Scientist: What is the starting design, and how does it sit?

The target is SKA complex subunit 1 from Neognathae birds: MKGRLTYDQINAVVQEINKAVVGKYKIMYQPLKSMSVPARNLYHRFMEEENKDTRGVFFIVEADIKEFTQLKLDKRFHSILNILRHCQRLREVRSSKLIRYVIC

The binder is a nanobody, numbered sequentially along its chain: EVQLVESGGGLVQAGGSLRLSCAASGFTSSFFTITWYRQAPGKEREWVAAILNNGGTRYADSVKGRFTISRDNSKNTVYLQMNSLKPEDTAVYYCNVQELLRDLGAKNYWGQGTQVTVSS

The two are predicted to dock like this:
């Protein structure tokens, strides 16, 4: 491991992931008729990512982090993501095509 | 803290109607979903209908066209209008709020449940 993660580094990533969650759900809570074309395209992706296991939960995928933040999805990011999973801040739900991060 | 009080359950004949109410208060976030679930004896809890904070609605296929979820923001009350009721709709109906919190958190709140019994 290249270096030790600081509390501030973890908190900064948490705030950026939260930005992605808020960004996604702001779009999902818009009436479909009022959406711009880019927002509607995102909404359709969000709906395609829904399944039985996502009823009653908030979740994001890596594409949401890329869309709504400037985080680099490097080894440090993935190390922090693993910490958040072990601390039960996120829960991973895997399928053959998609990893969903459920907000706990 | 979110508080939920359900009402409106009862006994009704097949083909009849009932209107359930959920009084919900104490929200700390702009991002929440109010959902009706139901649970028949010996079965798992089933998602029925949801209304987003912005008024968007979702329905399970088994109730689509028969049930309508709505919200009166002035009273902080969500309604489930249940029409064309069938015996298989018999269950305890629960109001749920899922609230997205700051700091990468979410909370679930449940009401006490209200019994709906549909006789044939």
């Amino acid at each position: 491991m290249k270096g030790r993660l600081t509390y501030d580094q973890i908190n900064a990533v948490v705030q950026e992931i939260n930005k992605a969650v808020v960004g996604k759900y702001k779009i999902m809570y818009q009436p479909l008729k009022s959406m711009s074309v880019p927002a509607r395209n995102l909404y359709h992706r969000f709906m395609e990512e829904e399944n039985k296991d996502t009823r009653g939960v908030f979740f994001i995928v890596e594409a949401d982090i890329k869309e709504f933040t400037q985080l680099k999805l490097d080894k440090r990011f993935h190390s922090i993501l693993n910490i958040l999973r072990h601390c039960q801040r996120l829960r991973e739900v895997r399928s053959s095509k998609l990893i969903r991060y459920v907000i706990c | 803290e979110v508080q939920l009080v359900e009402s409106g359950g009862g006994l009704v004949q097949a083909g009849g109607s009932l209107r359930l109410s959920c009084a919900a208060s104490g929200f700390t976030s702009s991002f929440f979903t109010i959902t009706w679930y139901r649970q028949a004896p010996g079965k798992e809890r089933e998602w029925v209908a949801a209304i987003l904070n912005n008024g968007g609605t979702r329905y399970a296929d088994s109730v689509k066209g028969r049930f309508t979820i709505s919200r009166d923001n002035s009273k902080n009350t969500v309604y489930l209008q249940m029409n064309s009721l069938k015996p298989e709709d018999t269950a305890v109906y629960y109001c749920n709020v899922q609230e997205l919190l700051r700091d990468l958190g979410a909370k679930n709140y449940w009401g006490q449940g209200t019994q709906v019994t549909v006789s044939s």

Colleague: Its CDR1 and CDR2 gather around target Y29. In CDR3, L100 rests on target V21 and F58, and L104 on target V14, I17, L90 and I103. All structures and binding outcomes here are computed, and none has been measured.

Scientist: How's binding affected by Q98→I and D103→T in CDR3?

Colleague: Positively, by prediction, so this candidate becomes the baseline. Isoleucine gives up glutamine's hydrogen bonds to the backbone of target G56 and V57 but still lies against V57 and F58, plausibly suiting their nonpolar side chains. Threonine loses aspartate's bonds to target Q15 and R89, while binder R102 and L104 gain backbone bonds to target N18 and R89, respectively. Neither swap can claim sole credit.

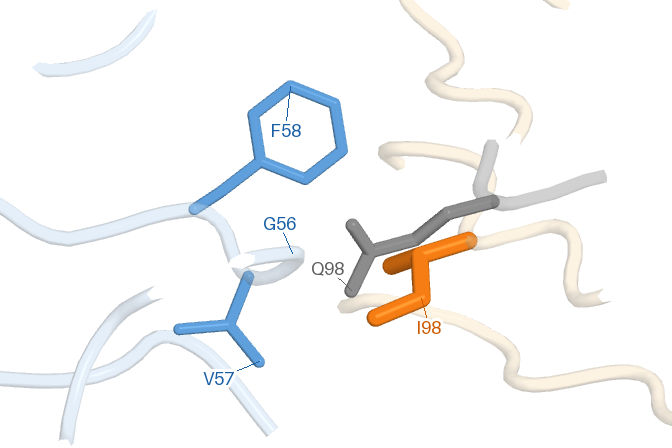
Q98→I beside target G56, V57 and F58, with the old side chain gray, the new orange and the target blue. Dashes in these pictures mark polar contacts in a single prediction; only those that persist from model to model count as bonds in the text.

Scientist: Can N53→S and R58→D in CDR2, with I98→R, be regarded as beneficial?

Colleague: No, they look inconsequential in the prediction, and the baseline stays. Serine keeps the contact with target Y29, while aspartate loses arginine's with M47. R98 hydrogen-bonds to the backbone of target G56 and I103, so gains may offset losses.

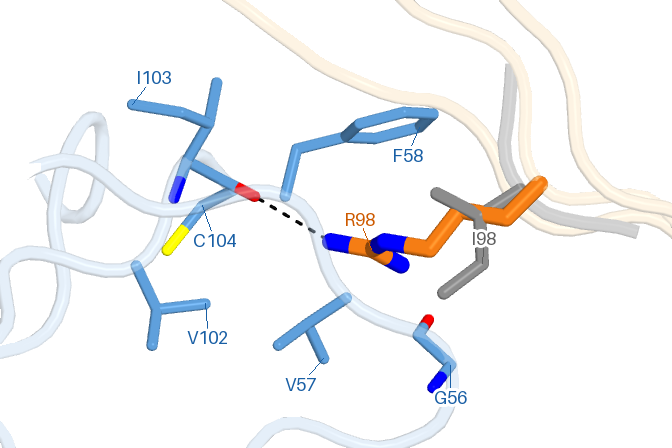
I98→R near target G56, V57, F58 and I103.

Scientist: Suppose L100→M and T103→S were introduced. What would happen?

Colleague: Binding would probably weaken sharply. Methionine keeps target V21 and F58 but trades I103 for V22, and serine adds a backbone bond to target R89. Branched leucine may fit this hydrophobic patch better than flexible methionine.

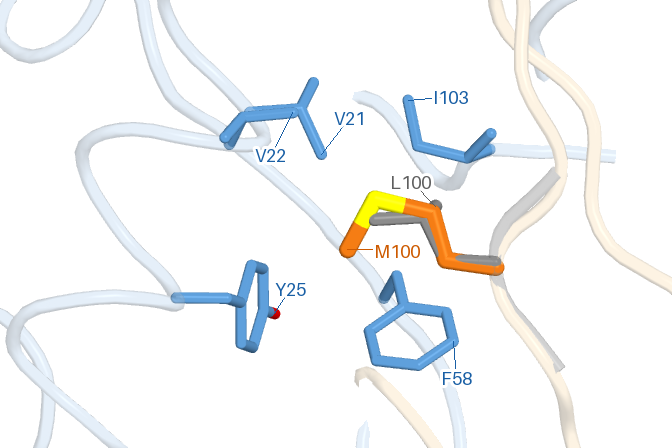
L100→M among target V21, V22, F58 and I103.

Scientist: True or false: with T33→V and T35→I in CDR1, the candidate binds less tightly than the baseline.

Colleague: False; it is predicted to bind far more tightly, and both swaps carry forward. T33 only grazed target Y29 and F58, whereas valine nestles against both. Replacing a hydroxyl with a methyl plausibly suits those rings. I35 merely brushes target R55. Binder A50, L52 and R58 also gain contacts with target Y29, K26 and M28, respectively, although F31, F32 and N53 lose theirs with Y29.

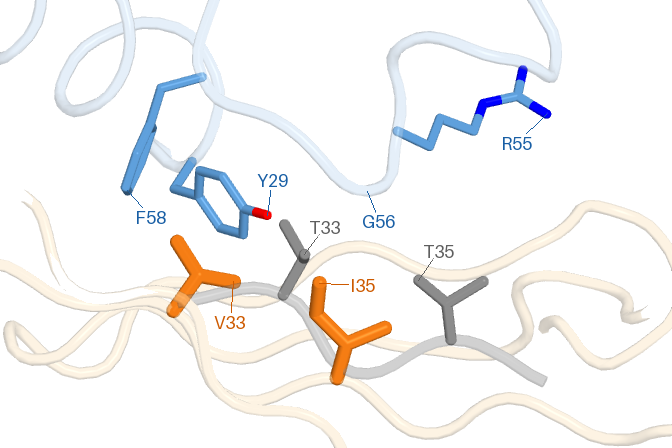
T33→V and T35→I near target Y29, R55, G56 and F58.

Scientist: Do V33→I, G56→I in CDR2 and G105→D in CDR3 improve complementarity?

Colleague: No, predicted binding worsens greatly. I33 adds target Y25, I56 reaches Q30, and D105 stays peripheral. But binder R58 loses the baseline's salt bridge to target E50, and I98 leaves target V57. The added bulk may shift the fit.

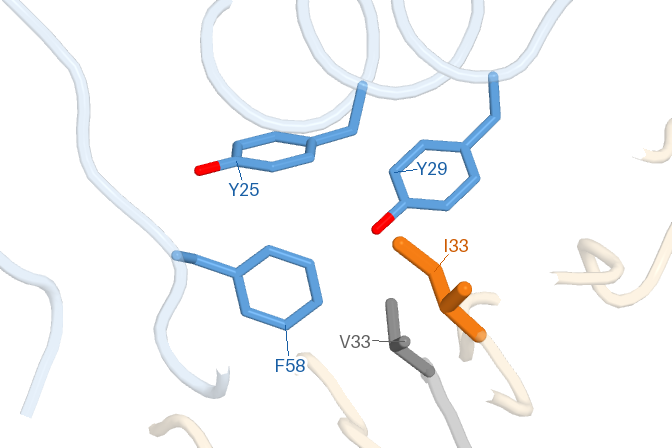
V33→I beside target Y25, Y29 and F58.

Scientist: How's binding affected by F31→W in CDR1, T57→F in CDR2 and L100→H?

Colleague: Very negatively in the prediction, with no reliable placement of the binder. F31 had lain across target V22, Y25, K26 and F58, while T57 hardly met Y29. Tryptophan may be too large, or histidine too polar for leucine's patch.

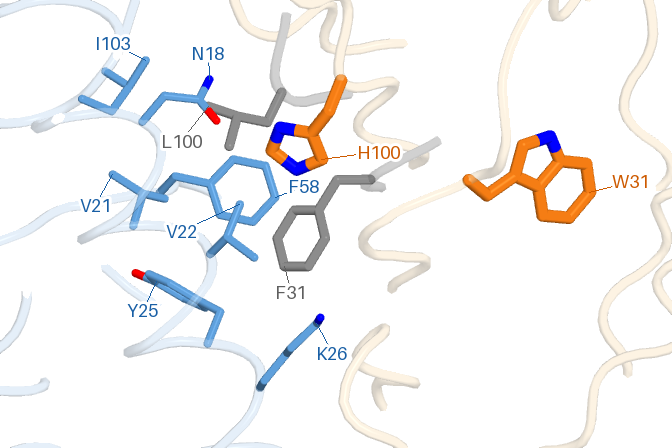
F31→W and L100→H overlaid on the baseline pose, near target V21, V22, Y25, K26 and F58.

Scientist: Can I35→T, with N108→Q in CDR3, be regarded as beneficial?

Colleague: No, the pair is predicted to be strongly detrimental. Both positions are marginal: 35 goes from skimming target R55 to skimming G56, and 108 drifts off G56. Binder V33 and A50 lose target Y29, though F31 and F32 regain it, which suggests an indirect rearrangement.

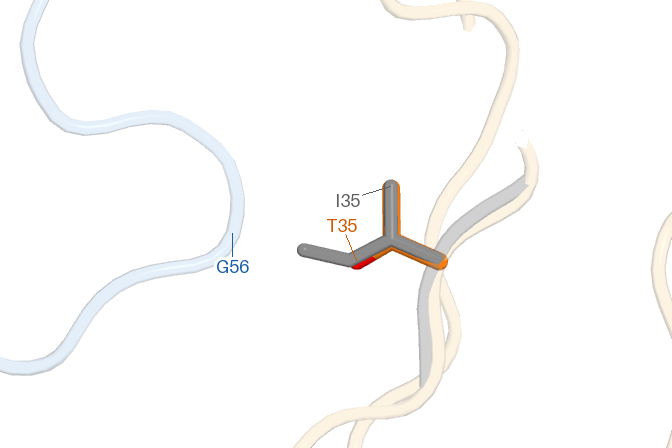
I35→T near target G56, with the old binder overlaid on the new pose.

Scientist: Suppose E99→M in CDR3 came with N108→Q. What would happen to binding?

Colleague: Probably little change at all, so the baseline stands. Before and after, position 99 only grazes target F58, and 108 target G56. Binder I98 loses target V57 without evident cost.

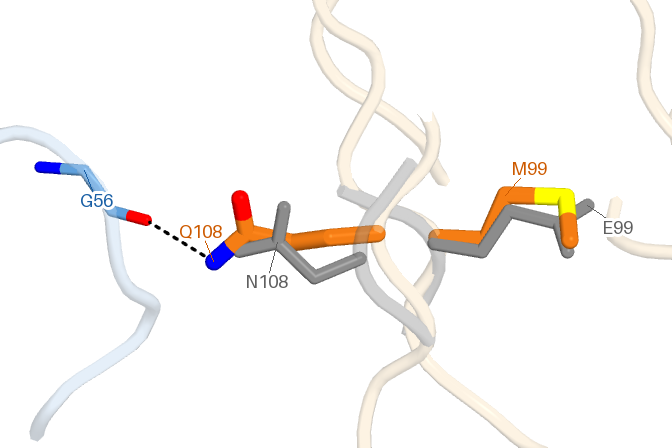
E99→M and N108→Q, with target G56.

Scientist: True or false: the V33→F and L100→F candidate binds less tightly than the baseline.

Colleague: True, far less tightly by prediction, and no dependable pose emerges. V33 and L100 both touched target F58, so two new rings may crowd that area.

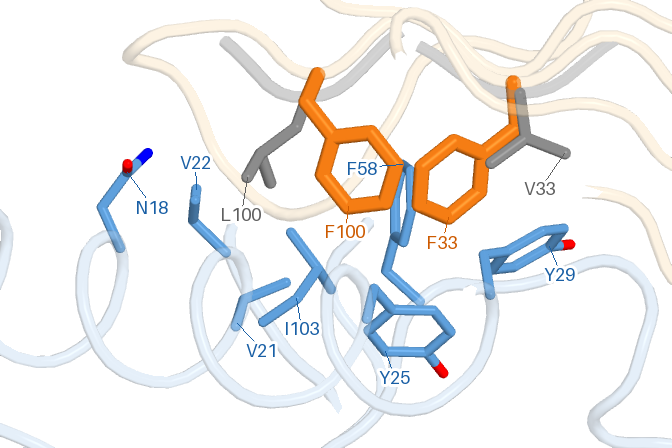
V33→F and L100→F overlaid on the baseline pose, near target V21, Y29 and F58.

Scientist: Do G56→V, T57→I and R58→Y in CDR2 improve complementarity?

Colleague: No, computed binding is much worse, and the pose is uncertain. Binder G56 and T57 only skimmed target Y29, but R58 lay along M28 and Y29 and paired with E50. Tyrosine cannot make that salt bridge, and replacing glycine may strain the loop.

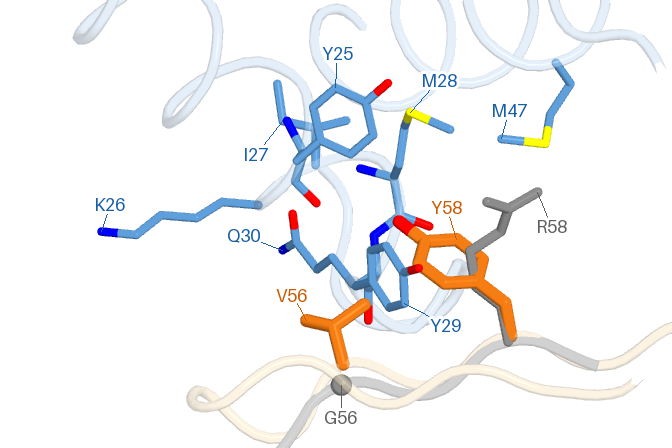
R58→Y and G56→V overlaid on the baseline pose, near target M28, Y29, Q30 and M47.

Scientist: How's binding affected by L52→T in CDR2 and L101→S in CDR3?

Colleague: Negatively, the prediction says. Threonine keeps target Y29 but loses K26, probably being too short. Serine preserves leucine's backbone bond to target N18, while binder I98 slips off target V57.

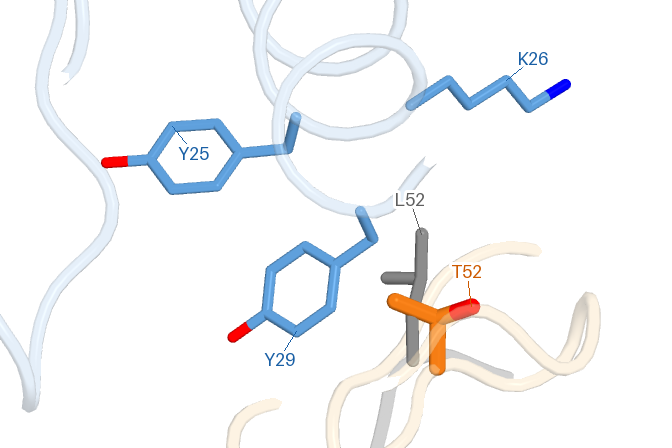
L52→T beside target Y25, K26 and Y29.

Scientist: Can V33→E, I51→L in CDR2 and L100→P be regarded as beneficial?

Colleague: No, they are expected to be highly detrimental, and the binder finds no convincing position. I51 had little contact with target Y29. Glutamate would put a charge where valine met aromatic rings, and proline could bend CDR3 away from target V21 and F58.

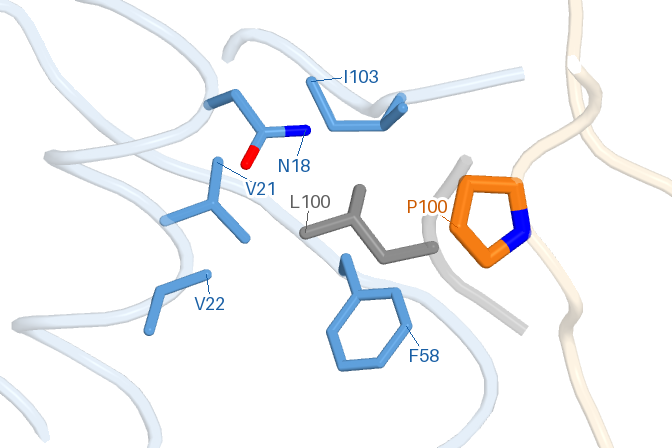
L100→P overlaid on the baseline pose, near target V21, F58 and I103.

Scientist: Suppose R58→K and L101→W were introduced. What would happen?

Colleague: Binding would probably fall steeply, with no trustworthy pose. Lysine keeps the charge but may not reproduce arginine's fit against target M28, Y29 and E50. Alternatively, bulky tryptophan may disturb the backbone bond from position 101 to target N18.

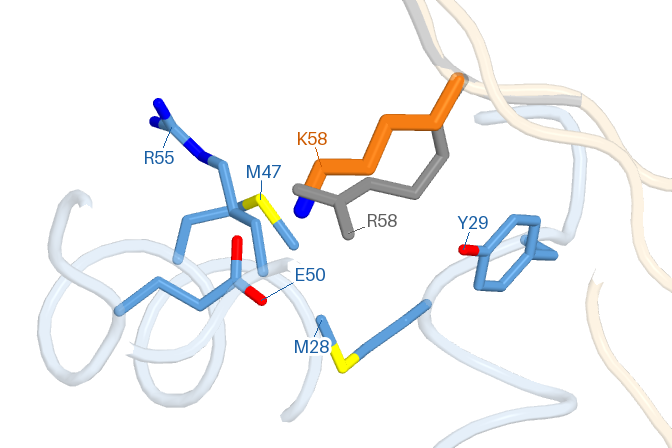
R58→K overlaid on the baseline pose, near target M28, Y29, E50 and R55.

Scientist: True or false: the I98→S and L101→V candidate binds less tightly than the baseline.

Colleague: True, and by a wide predicted margin. Serine bonds to the backbone of target G56 but abandons V57 and F58, and valine loses the bond to target N18. Binder F31 and V33 also leave target F58. One hydrogen bond seems a poor substitute for covering that ring.

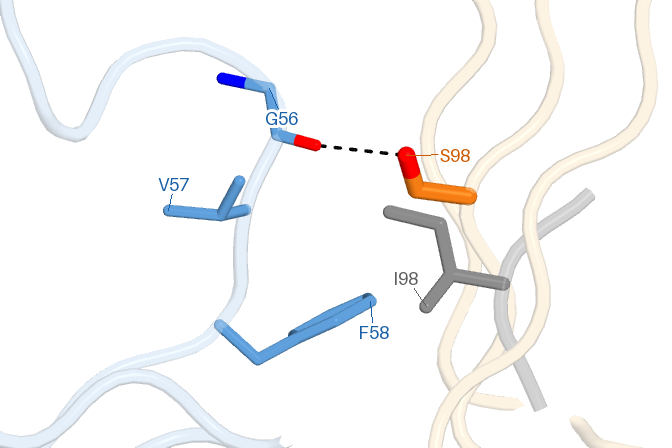
I98→S beside target G56, V57 and F58.

Scientist: Do L52→I, L100→F and L104→V improve complementarity?

Colleague: No, modelled binding is far worse, and the placement is unresolved. These leucines met target K26 and Y29; V21 and F58; and I17, N18 and I103, respectively. Each replacement stays hydrophobic, so shape probably matters too.

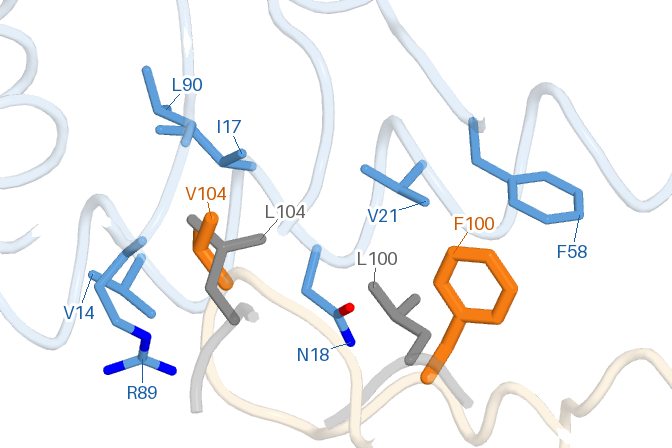
L104→V and L100→F near target V14, I17, N18, V21 and F58.

Scientist: How's binding affected by G55→D in CDR2 and I98→Y?

Colleague: Negatively, as computed. Position 55 has no lasting target contact either way. Tyrosine keeps target G56, V57 and F58 and adds a bond to the backbone of I103, so the contacts don't explain the decline.

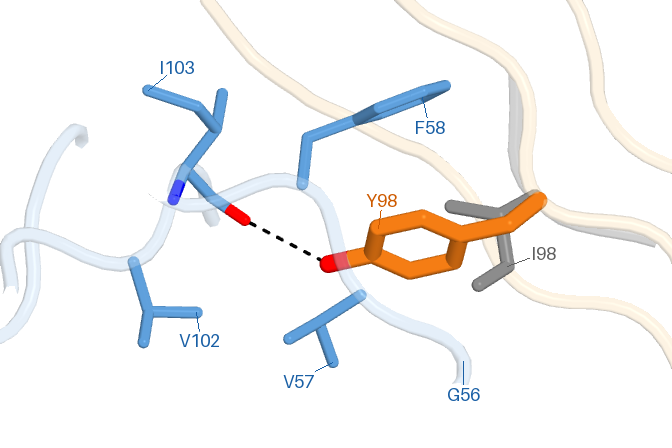
I98→Y near target G56, V57, F58 and I103.

Scientist: Can S30→D in CDR1, with I35→T and N108→Q, be regarded as beneficial?

Colleague: Yes, it is predicted to be beneficial and becomes the baseline. Position 30 has no consistent target contact before or after, 35 loses its faint touch on target R55, and 108 still brushes target G56. The last two swaps fared much worse without S30→D, which points to the aspartate, though the contacts offer no reason.

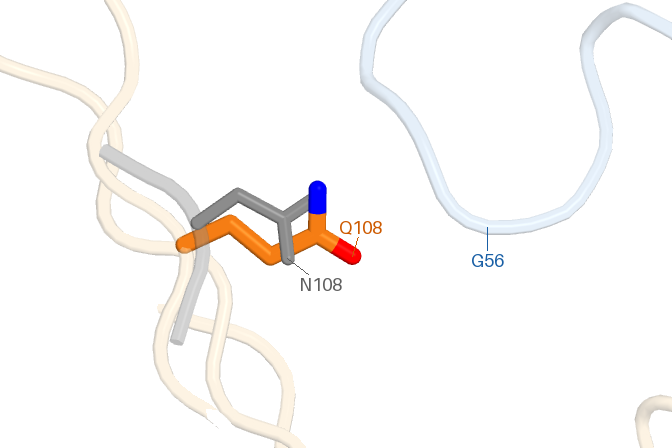
N108→Q beside target G56.

Scientist: Which design is best overall?

Colleague: That last candidate, predicted to bind far better than the start, with a confidently modelled interface. It carries S30→D, T33→V, Q98→I, D103→T and N108→Q: EVQLVESGGGLVQAGGSLRLSCAASGFTSDFFVITWYRQAPGKEREWVAAILNNGGTRYADSVKGRFTISRDNSKNTVYLQMNSLKPEDTAVYYCNVIELLRTLGAKQYWGQGTQVTVSS

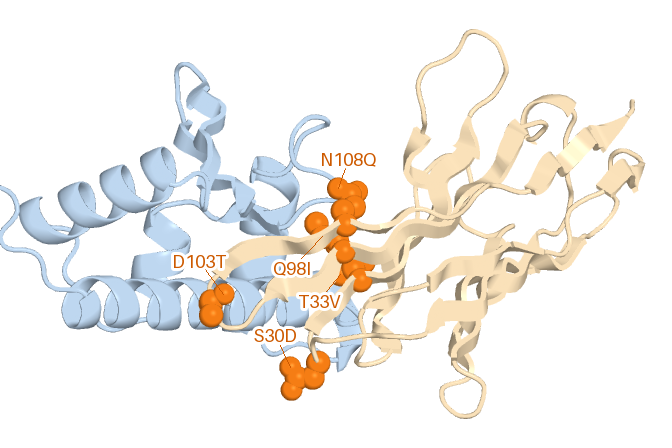
The final complex, target pale blue and binder pale orange, with side chains that differ from the start as orange spheres.

Scientist: So what does this target want from a binder?

Colleague: The predictions favor closely fitted hydrophobic side chains. Binder F31, V33, I98 and L100 surround target F58, while V33, A50 and L52 meet target Y29. Position 33 seems to want something small and nonpolar, and 98 something long enough to cover F58. Leucine is favored at 100, and at 104 against target V14, I17 and I103.

Polar contacts complete the fit. Binder R58 pairs with target E50, although an earlier candidate tolerated its loss alongside other swaps. The CDR3 backbone bonds to target N18 through L101, to R89 through T103 and L104, and to C104 through A106.

The predictions argue against extra bulk at binder positions 31 and 33, charge at 33, shortening 52, 98 or 104, and replacing L100 or the CDR2 glycines. Those swaps all came with others, so the cost of each alone remains an inference.